The target was a STAS domain-containing protein, with this sequence: MSISWSFEEPRGVAVMRVAGYLGSNAVDRFSEGFGWVAARSTGTVLLEVSELLGWSAEGEAAVLQAAAALKERERSLAVCGPGHLEATRLWTDQVHSMTVYADLDAALSAEAPSSG

The starting antibody Fv, numbered sequentially along each chain, was: VH: QVQLQQSDAELVKPGASVKISCKASGYTFTDYYMHWAKQKPEQGLEWIGYIDPRNGETKYNEKFKGKATLTADKSSSTAYMQLNSLTSEDSAVYFCKRTDLDHWGQGTTLTVSS VL: DIQMTQSPASLSVSVGETVTITCRASENIEDGLAWYQQKQGKSPQLLVYAASNLADGVPSRFSGSGSGTQYSLKINSLQSEDFGSYYCQHIYDLTFTFGGGTRLEIK

Predicted structure:
Amino acid sequence: MSISWSFEEPRGVAVMRVAGYLGSNAVDRFSEGFGWVAARSTGTVLLEVSELLGWSAEGEAAVLQAAAALKERERSLAVCGPGHLEATRLWTDQVHSMTVYADLDAALSAEAPSSG
Amino acid sequence: QVQLQQSDAELVKPGASVKISCKASGYTFTDYYMHWAKQKPEQGLEWIGYIDPRNGETKYNEKFKGKATLTADKSSSTAYMQLNSLTSEDSAVYFCKRTDLDHWGQGTTLTVSS
Amino acid sequence: DIQMTQSPASLSVSVGETVTITCRASENIEDGLAWYQQKQGKSPQLLVYAASNLADGVPSRFSGSGSGTQYSLKINSLQSEDFGSYYCQHIYDLTFTFGGGTRLEIK
């Protein structure tokens, strides 16, 4: 209802794209989708947020919990395409401690396995 | 520079159909949903619906189901809205807009004259 | 759908005055609200997103505030370029309902 998400693995990197507004009404859908993506992938998960209009405090907590869950497995969550979100009061210092890329191309250039 | 360029104003007769275009440039067209809105003179804005240009999936405001049909052409980076069975109530300015908040087309004025 | 009730519908004020425009949502939208300015014959321009964050290039005399179901746009020390129409829009879910608008006119 409030968000949609999709999963791709361009150049072998897990990308979860999220669109809409990540409010309390969307946390369960986000967390279930994230769990599915994490279970199907290895390494860094890129959270592509170019279609995300913002999040509530509960939405931010869900993203931070996803990052913590990956960290327990020696993986990381990175954000790409945040656009205007970087200036919001809900784009806090805790989110800024995560790796942030300007767009998907930049994220893939940094996170894709090196070719041998 | 992101740009959404809409087609020119249309003058049409009741009962006809019209197809308004919104050509995108300055970004990857398939990365963002495209939304459409209607604004009648001296009235507020109404959301019509969106299309995911990657796969063609749409969602419509219930008020506009059957009235509006949204499509997208990836090869030309152009979104379209077709309005059917036009009446004077459809006379308005129509905007396309990326899902992010600050990129709007310039508007297309539709006049339906009896 | 979430309904947005915007007030006042119009307001006549002088340059230098302070104006407050309000929007009430029919349910909690958790700061998922944007404010727009629209000049006659132009497309809307984003002023505020996520209730309180100024868009790039927007003067600091504009501010957004509120939470839950009640939100406000405040314009301090109005300038001549600030006259026009203002709209709120919820962005909490994908139905994107707009407020009815506020026309701000020179007194």

All structures and binding outcomes described here were computed rather than measured.

The first trial assessed arginine in place of heavy Asp31 and alanine in place of light Gly32; the binder was predicted to outperform the starting design. Heavy Arg31 kept the backbone hydrogen bond to target Arg17 and added a salt bridge to target Asp105. Light Ala32, larger by one methyl group, packed against target Tyr21, which glycine had only grazed. Heavy Asp52 also gained a salt bridge to target Arg17. Either charge pairing or packing could have supplied the gain, and both mutations were carried forward in the current lead.

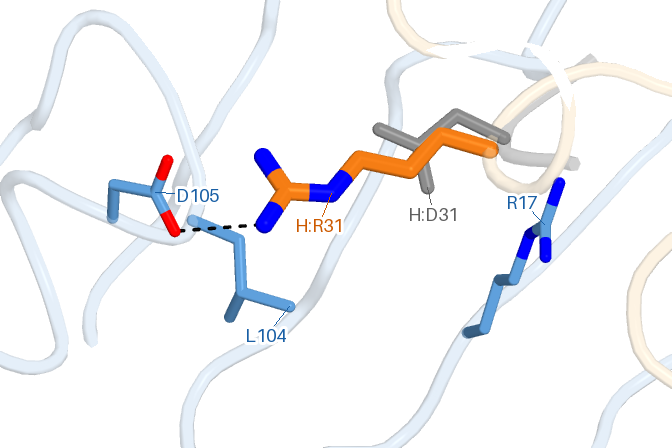
Arginine (orange) in place of heavy Asp31 (gray), with target Arg17, Leu104 and Asp105 in blue. Each close-up shows one of several predicted models, with close polar atoms joined by dashes; only those that persist from model to model count as bonds in the text.

When introduced into the current lead, tyrosine in place of light Ala32, leucine in place of light Tyr49 and tyrosine in place of light Leu94 greatly impaired predicted binding. Light Ala32 had rested against target Tyr21, light Tyr49 against target His84 and Thr88, and light Leu94 against target Met1. The variant could not be placed reliably on the target, so crowding at the small alanine site was only a possible explanation.

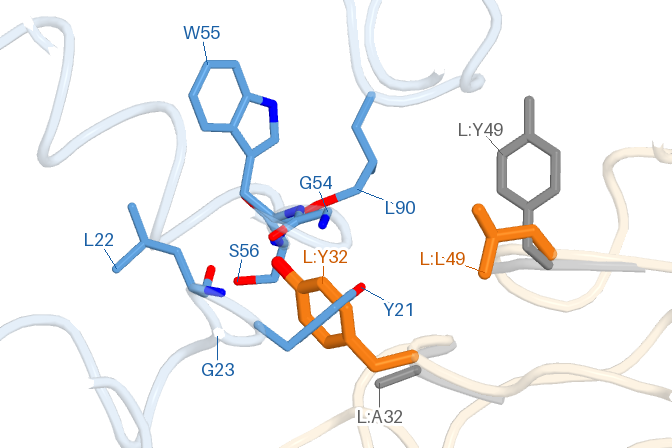
Tyrosine in place of light Ala32 and leucine in place of light Tyr49, overlaid on the earlier pose near target Tyr21, Trp55 and Leu90.

The bottom line on serine in place of both heavy Arg31 and light Tyr92 was much poorer predicted binding. The tyrosine had packed against target Tyr21 and Asn25 and hydrogen-bonded to the latter. No dependable complex emerged, but serine was probably too small to replace either that ring or the arginine's reach to target Asp105.

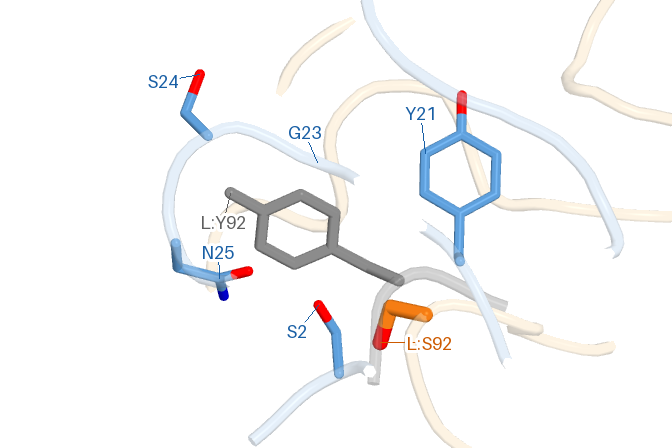
Serine in place of light Tyr92, beside target Tyr21 and Asn25.

Within the binder, glycine in place of heavy Tyr33 and threonine in place of light Tyr92 sharply decreased predicted affinity. Heavy Tyr33 had covered target Arg17, Ala19 and Glu51, while light Tyr92 had lain against target Tyr21 and Asn25. The new binding mode was uncertain, though removing an aromatic ring from each chain plausibly cost much buried surface.

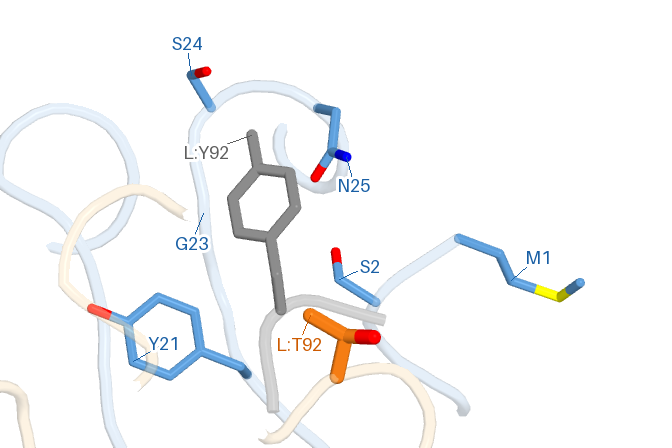
Threonine in place of light Tyr92, near target Tyr21, Ser24 and Asn25.

The fifth trial assessed alanine in place of light Glu30 and glycine in place of light Tyr49; the binder was predicted to fall far short of the current lead. The glutamate had hydrogen-bonded to target Ser24 and Ser56, which a methyl side chain cannot do, and glycine offered no side chain for target His84 and Thr88. Without a trustworthy structure, either loss remained a candidate cause.

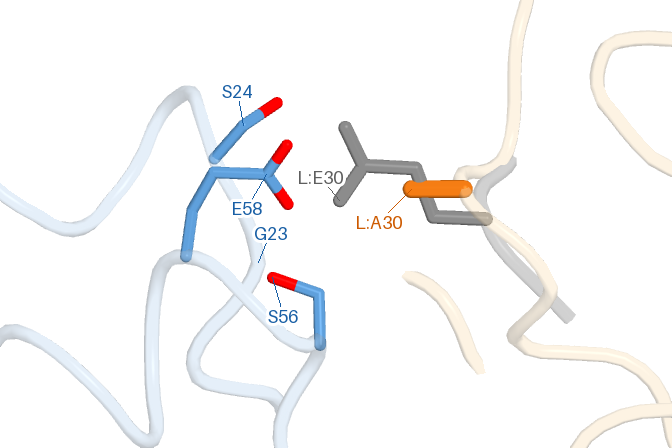
Alanine in place of light Glu30, with target Ser24, Ser56 and Glu58.

Introduced together, asparagine in place of heavy Arg31 and aspartate in place of light Glu30 severely impaired computed binding. Asparagine lacked the charge that had paired with target Asp105. Aspartate preserved the glutamate's charge but was one methylene shorter, perhaps too short to bridge target Ser24 and Ser56. The modelled complex was too uncertain to confirm this.

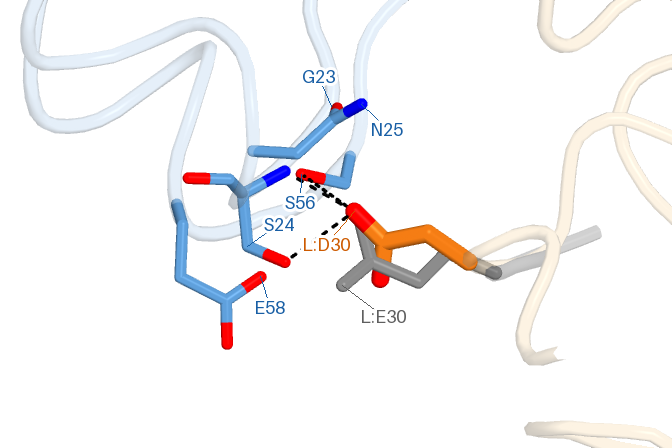
Aspartate in place of light Glu30, near target Ser24, Ser56 and Glu58.

For glutamine in place of heavy Arg31, asparagine in place of heavy Tyr32 and phenylalanine in place of light Asp93, the verdict was far poorer predicted binding. Heavy Tyr32 had packed against target Ser50 and Glu51, whereas light Asp93 had only brushed target Met1, Ser2 and Asn25. Losing the tyrosine ring and the neighbouring arginine's salt bridge may have mattered, but no reliable pose was found.

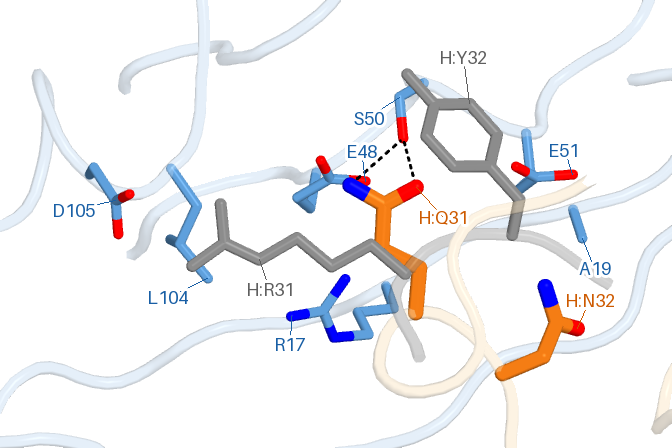
Glutamine in place of heavy Arg31 and asparagine in place of heavy Tyr32, with target Arg17, Ser50, Glu51 and Asp105.

Within the binder, asparagine in place of heavy Tyr50, glutamate in place of heavy Arg54 and valine in place of light Ile91 increased predicted affinity. Heavy Arg54 had bonded to target Ser6 and Glu8 but also sat near the positive charge of target Arg17. Heavy Tyr50 had only skimmed target Ser4, and neither new heavy residue made a lasting contact. Light Val91 packed against target Tyr21 and Leu53, as isoleucine had. Relief of charge repulsion may have helped, although the contacts did not clearly explain the gain. All three mutations entered the current lead.

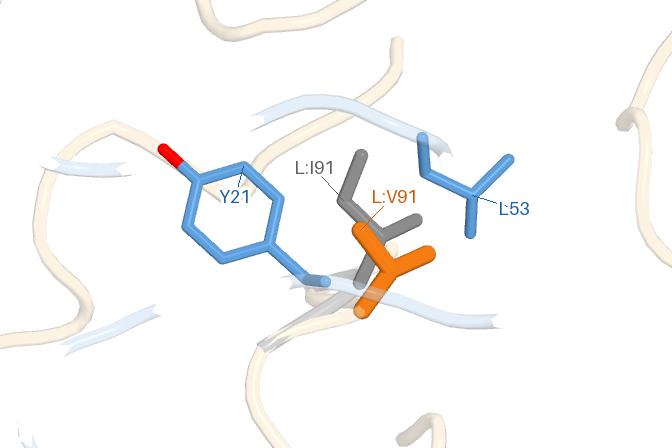
Valine in place of light Ile91, beside target Tyr21 and Leu53.

The ninth trial assessed isoleucine in place of heavy Tyr33, asparagine in place of heavy Asp52 and phenylalanine in place of light Ile29; the binder was predicted to underperform the current lead by a wide margin. Neutral asparagine could not retain the salt bridge to target Arg17, and branched isoleucine may have fitted poorly where a flat ring had met target Ala19 and Glu51. Light Ile29 had scarcely reached target Tyr21. How the variant sat on the target was unresolved.

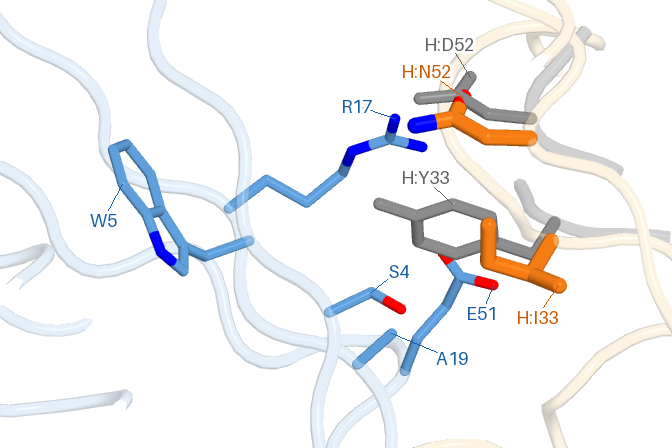
Isoleucine in place of heavy Tyr33 and asparagine in place of heavy Asp52, overlaid on the earlier pose near target Arg17, Ala19 and Glu51.

When introduced into the current lead, serine in place of heavy Arg31, lysine in place of light Ile29 and tryptophan in place of light Tyr92 strongly impaired predicted binding. Heavy Arg31 had by now retained only its backbone bond to target Arg17. Tryptophan may have been too bulky beside target Tyr21 and Asn25, or lysine may have unsettled the loop carrying light Glu30. No credible pose was available to distinguish these ideas.

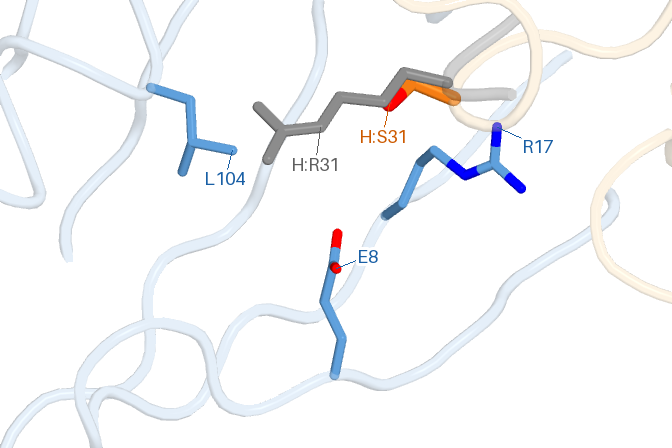
Serine in place of heavy Arg31, overlaid on the earlier pose with target Glu8, Arg17 and Leu104.

The upshot of aspartate in place of heavy Thr30, tryptophan in place of heavy Thr99 and serine in place of light Tyr49 was much poorer modelled binding. Heavy Thr99 had hydrogen-bonded to target Glu51 and packed against target Leu53; tryptophan lay against target Ala19 and Gly20 instead. Heavy Tyr33 lost its packing against target Arg17 and Ala19 and its bond to target Glu51, suggesting that the large ring displaced the interface. Light Ser49 gave up the contact with target His84, and heavy Asp30 made no stable contact.

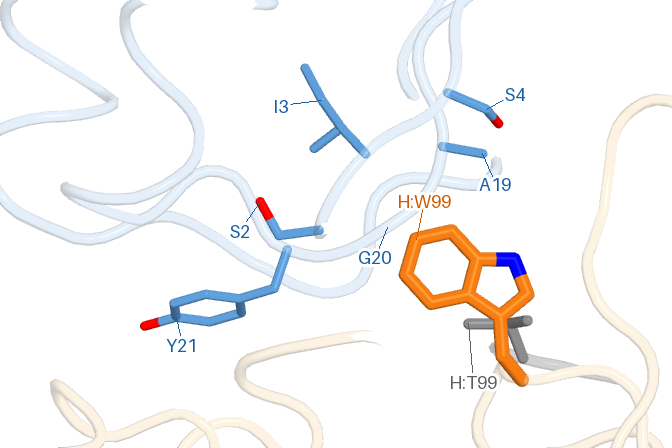
Tryptophan in place of heavy Thr99, with the old binder overlaid on the new pose near target Ala19 and Gly20.

Within the binder, arginine in place of heavy Thr30 and glutamine in place of both light Tyr49 and light Asp93 greatly decreased expected affinity. Light Tyr49 had packed against target His84 and bonded to its backbone, and light Asp93 had packed against target Ser2. All three new residues made only glancing contacts. Heavy Tyr33 also lost its packing against target Arg17, and light Tyr92 its bond to target Asn25, which suggested a wider loosening.

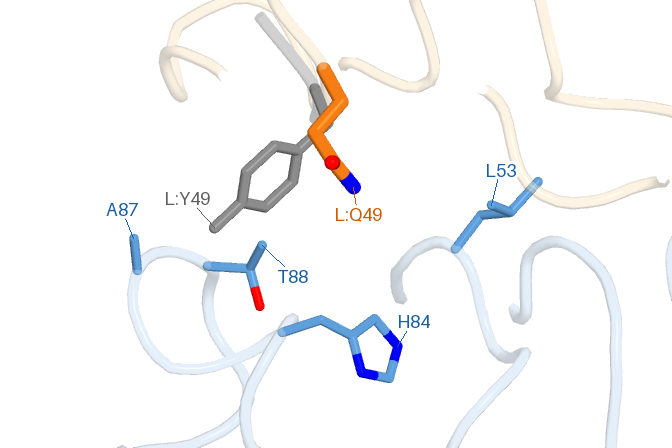
Glutamine in place of light Tyr49, with target Leu53, His84 and Thr88.

The next trial assessed proline in place of heavy Tyr33, asparagine in place of light Ile29 and aspartate in place of light Glu30; the binder was predicted to trail far behind the current lead. Heavy Tyr33 had bonded through its backbone to target Glu51, and proline has no amide hydrogen to donate. The shorter acid may again have missed target Ser24 and Ser56, although the variant's placement was too doubtful to tell.

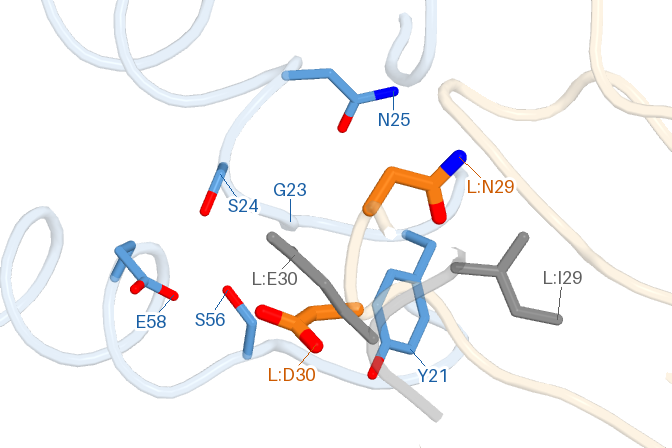
Aspartate in place of light Glu30 and asparagine in place of light Ile29, overlaid on the earlier pose near target Tyr21, Ser24 and Ser56.

When introduced together, histidine in place of heavy Tyr33 and tyrosine in place of heavy Asn50 improved predicted binding. Histidine gave up packing against target Ser4, Arg17 and Ala19, but kept the packing and backbone bond to target Glu51 and added a side-chain hydrogen bond to it. The restored heavy Tyr50 made no persistent contact. A compact ring donating to a carboxylate was thus the likelier explanation, though it was not tested alone. Both mutations joined the current lead.

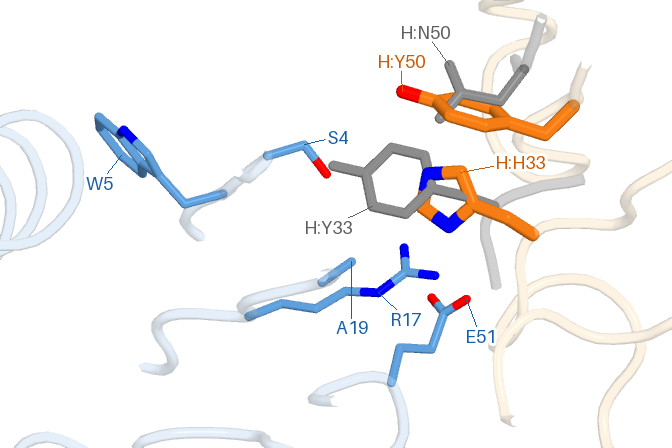
Histidine in place of heavy Tyr33 and tyrosine in place of heavy Asn50, with target Ser4, Arg17 and Glu51.

The bottom line on tyrosine in place of heavy His33 and isoleucine in place of light Val91 was far poorer predicted binding. The tyrosine packed only against target Ser4, losing the histidine's hold on target Glu51, while isoleucine kept target Leu53 and added target Tyr21. The lost hydrogen bonds probably outweighed the extra packing. Both residues had served in earlier leads, so their effect seemed to depend on their surroundings.

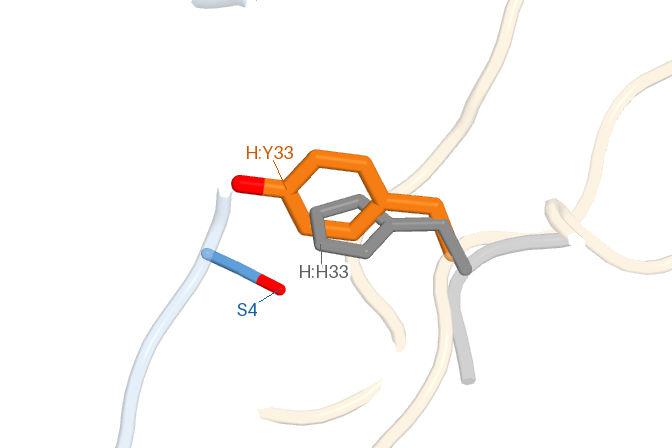
Tyrosine in place of heavy His33, with the old binder overlaid on the new pose beside target Ser4.

Within the binder, serine in place of heavy Tyr32, valine in place of light Glu30 and serine in place of light Asn53 steeply decreased computed affinity. Valine's side chain could not hydrogen-bond to target Ser24 or Ser56, and the two smaller serines probably reduced packing against target Ser50, Glu51 and Thr88. No convincing bound arrangement was obtained, and the current lead stood.

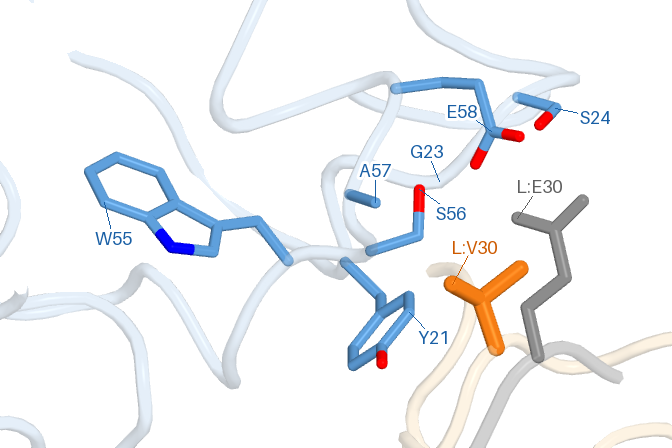
Valine in place of light Glu30, overlaid on the earlier pose near target Ser24, Ser56 and Glu58.

The best design, from the fourteenth trial, was: VH: QVQLQQSDAELVKPGASVKISCKASGYTFTRYHMHWAKQKPEQGLEWIGYIDPENGETKYNEKFKGKATLTADKSSSTAYMQLNSLTSEDSAVYFCKRTDLDHWGQGTTLTVSS VL: DIQMTQSPASLSVSVGETVTITCRASENIEDALAWYQQKQGKSPQLLVYAASNLADGVPSRFSGSGSGTQYSLKINSLQSEDFGSYYCQHVYDLTFTFGGGTRLEIK

It differed from the start by heavy Arg31, His33 and Glu54 and light Ala32 and Val91, and was predicted to bind far better, with a confidently modelled interface.

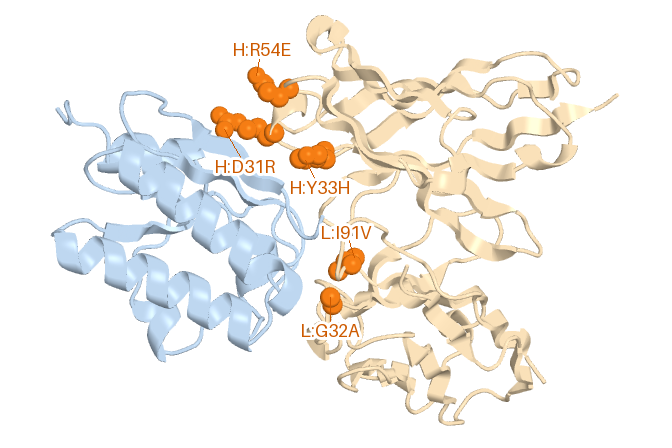
The final complex, with the target pale blue, the binder pale orange and side chains that differ from the start as orange spheres.

On the heavy chain, the predictions favored compact hydrogen-bonding side chains, His33 and Thr99, around target Glu51, supported by the ring of heavy Tyr32. They also favored an acid at heavy 52 opposite target Arg17, and retained arginine at heavy 31, which finally packed against target Leu104. Aliphatic heavy Leu101 and light Val91 covered target Leu53. On the light chain, they favored the long acidic Glu30 for target Ser24 and Ser56, small Ala32 and aromatic Tyr92 around target Tyr21, and Tyr49 with Asn53 against target Thr88.

They disfavored variants that shortened light Glu30, replaced heavy Tyr32 or light Tyr49 or Tyr92, or put large rings at heavy 99 or light 32. Because every trial combined mutations, these preferences at individual positions remained inferences.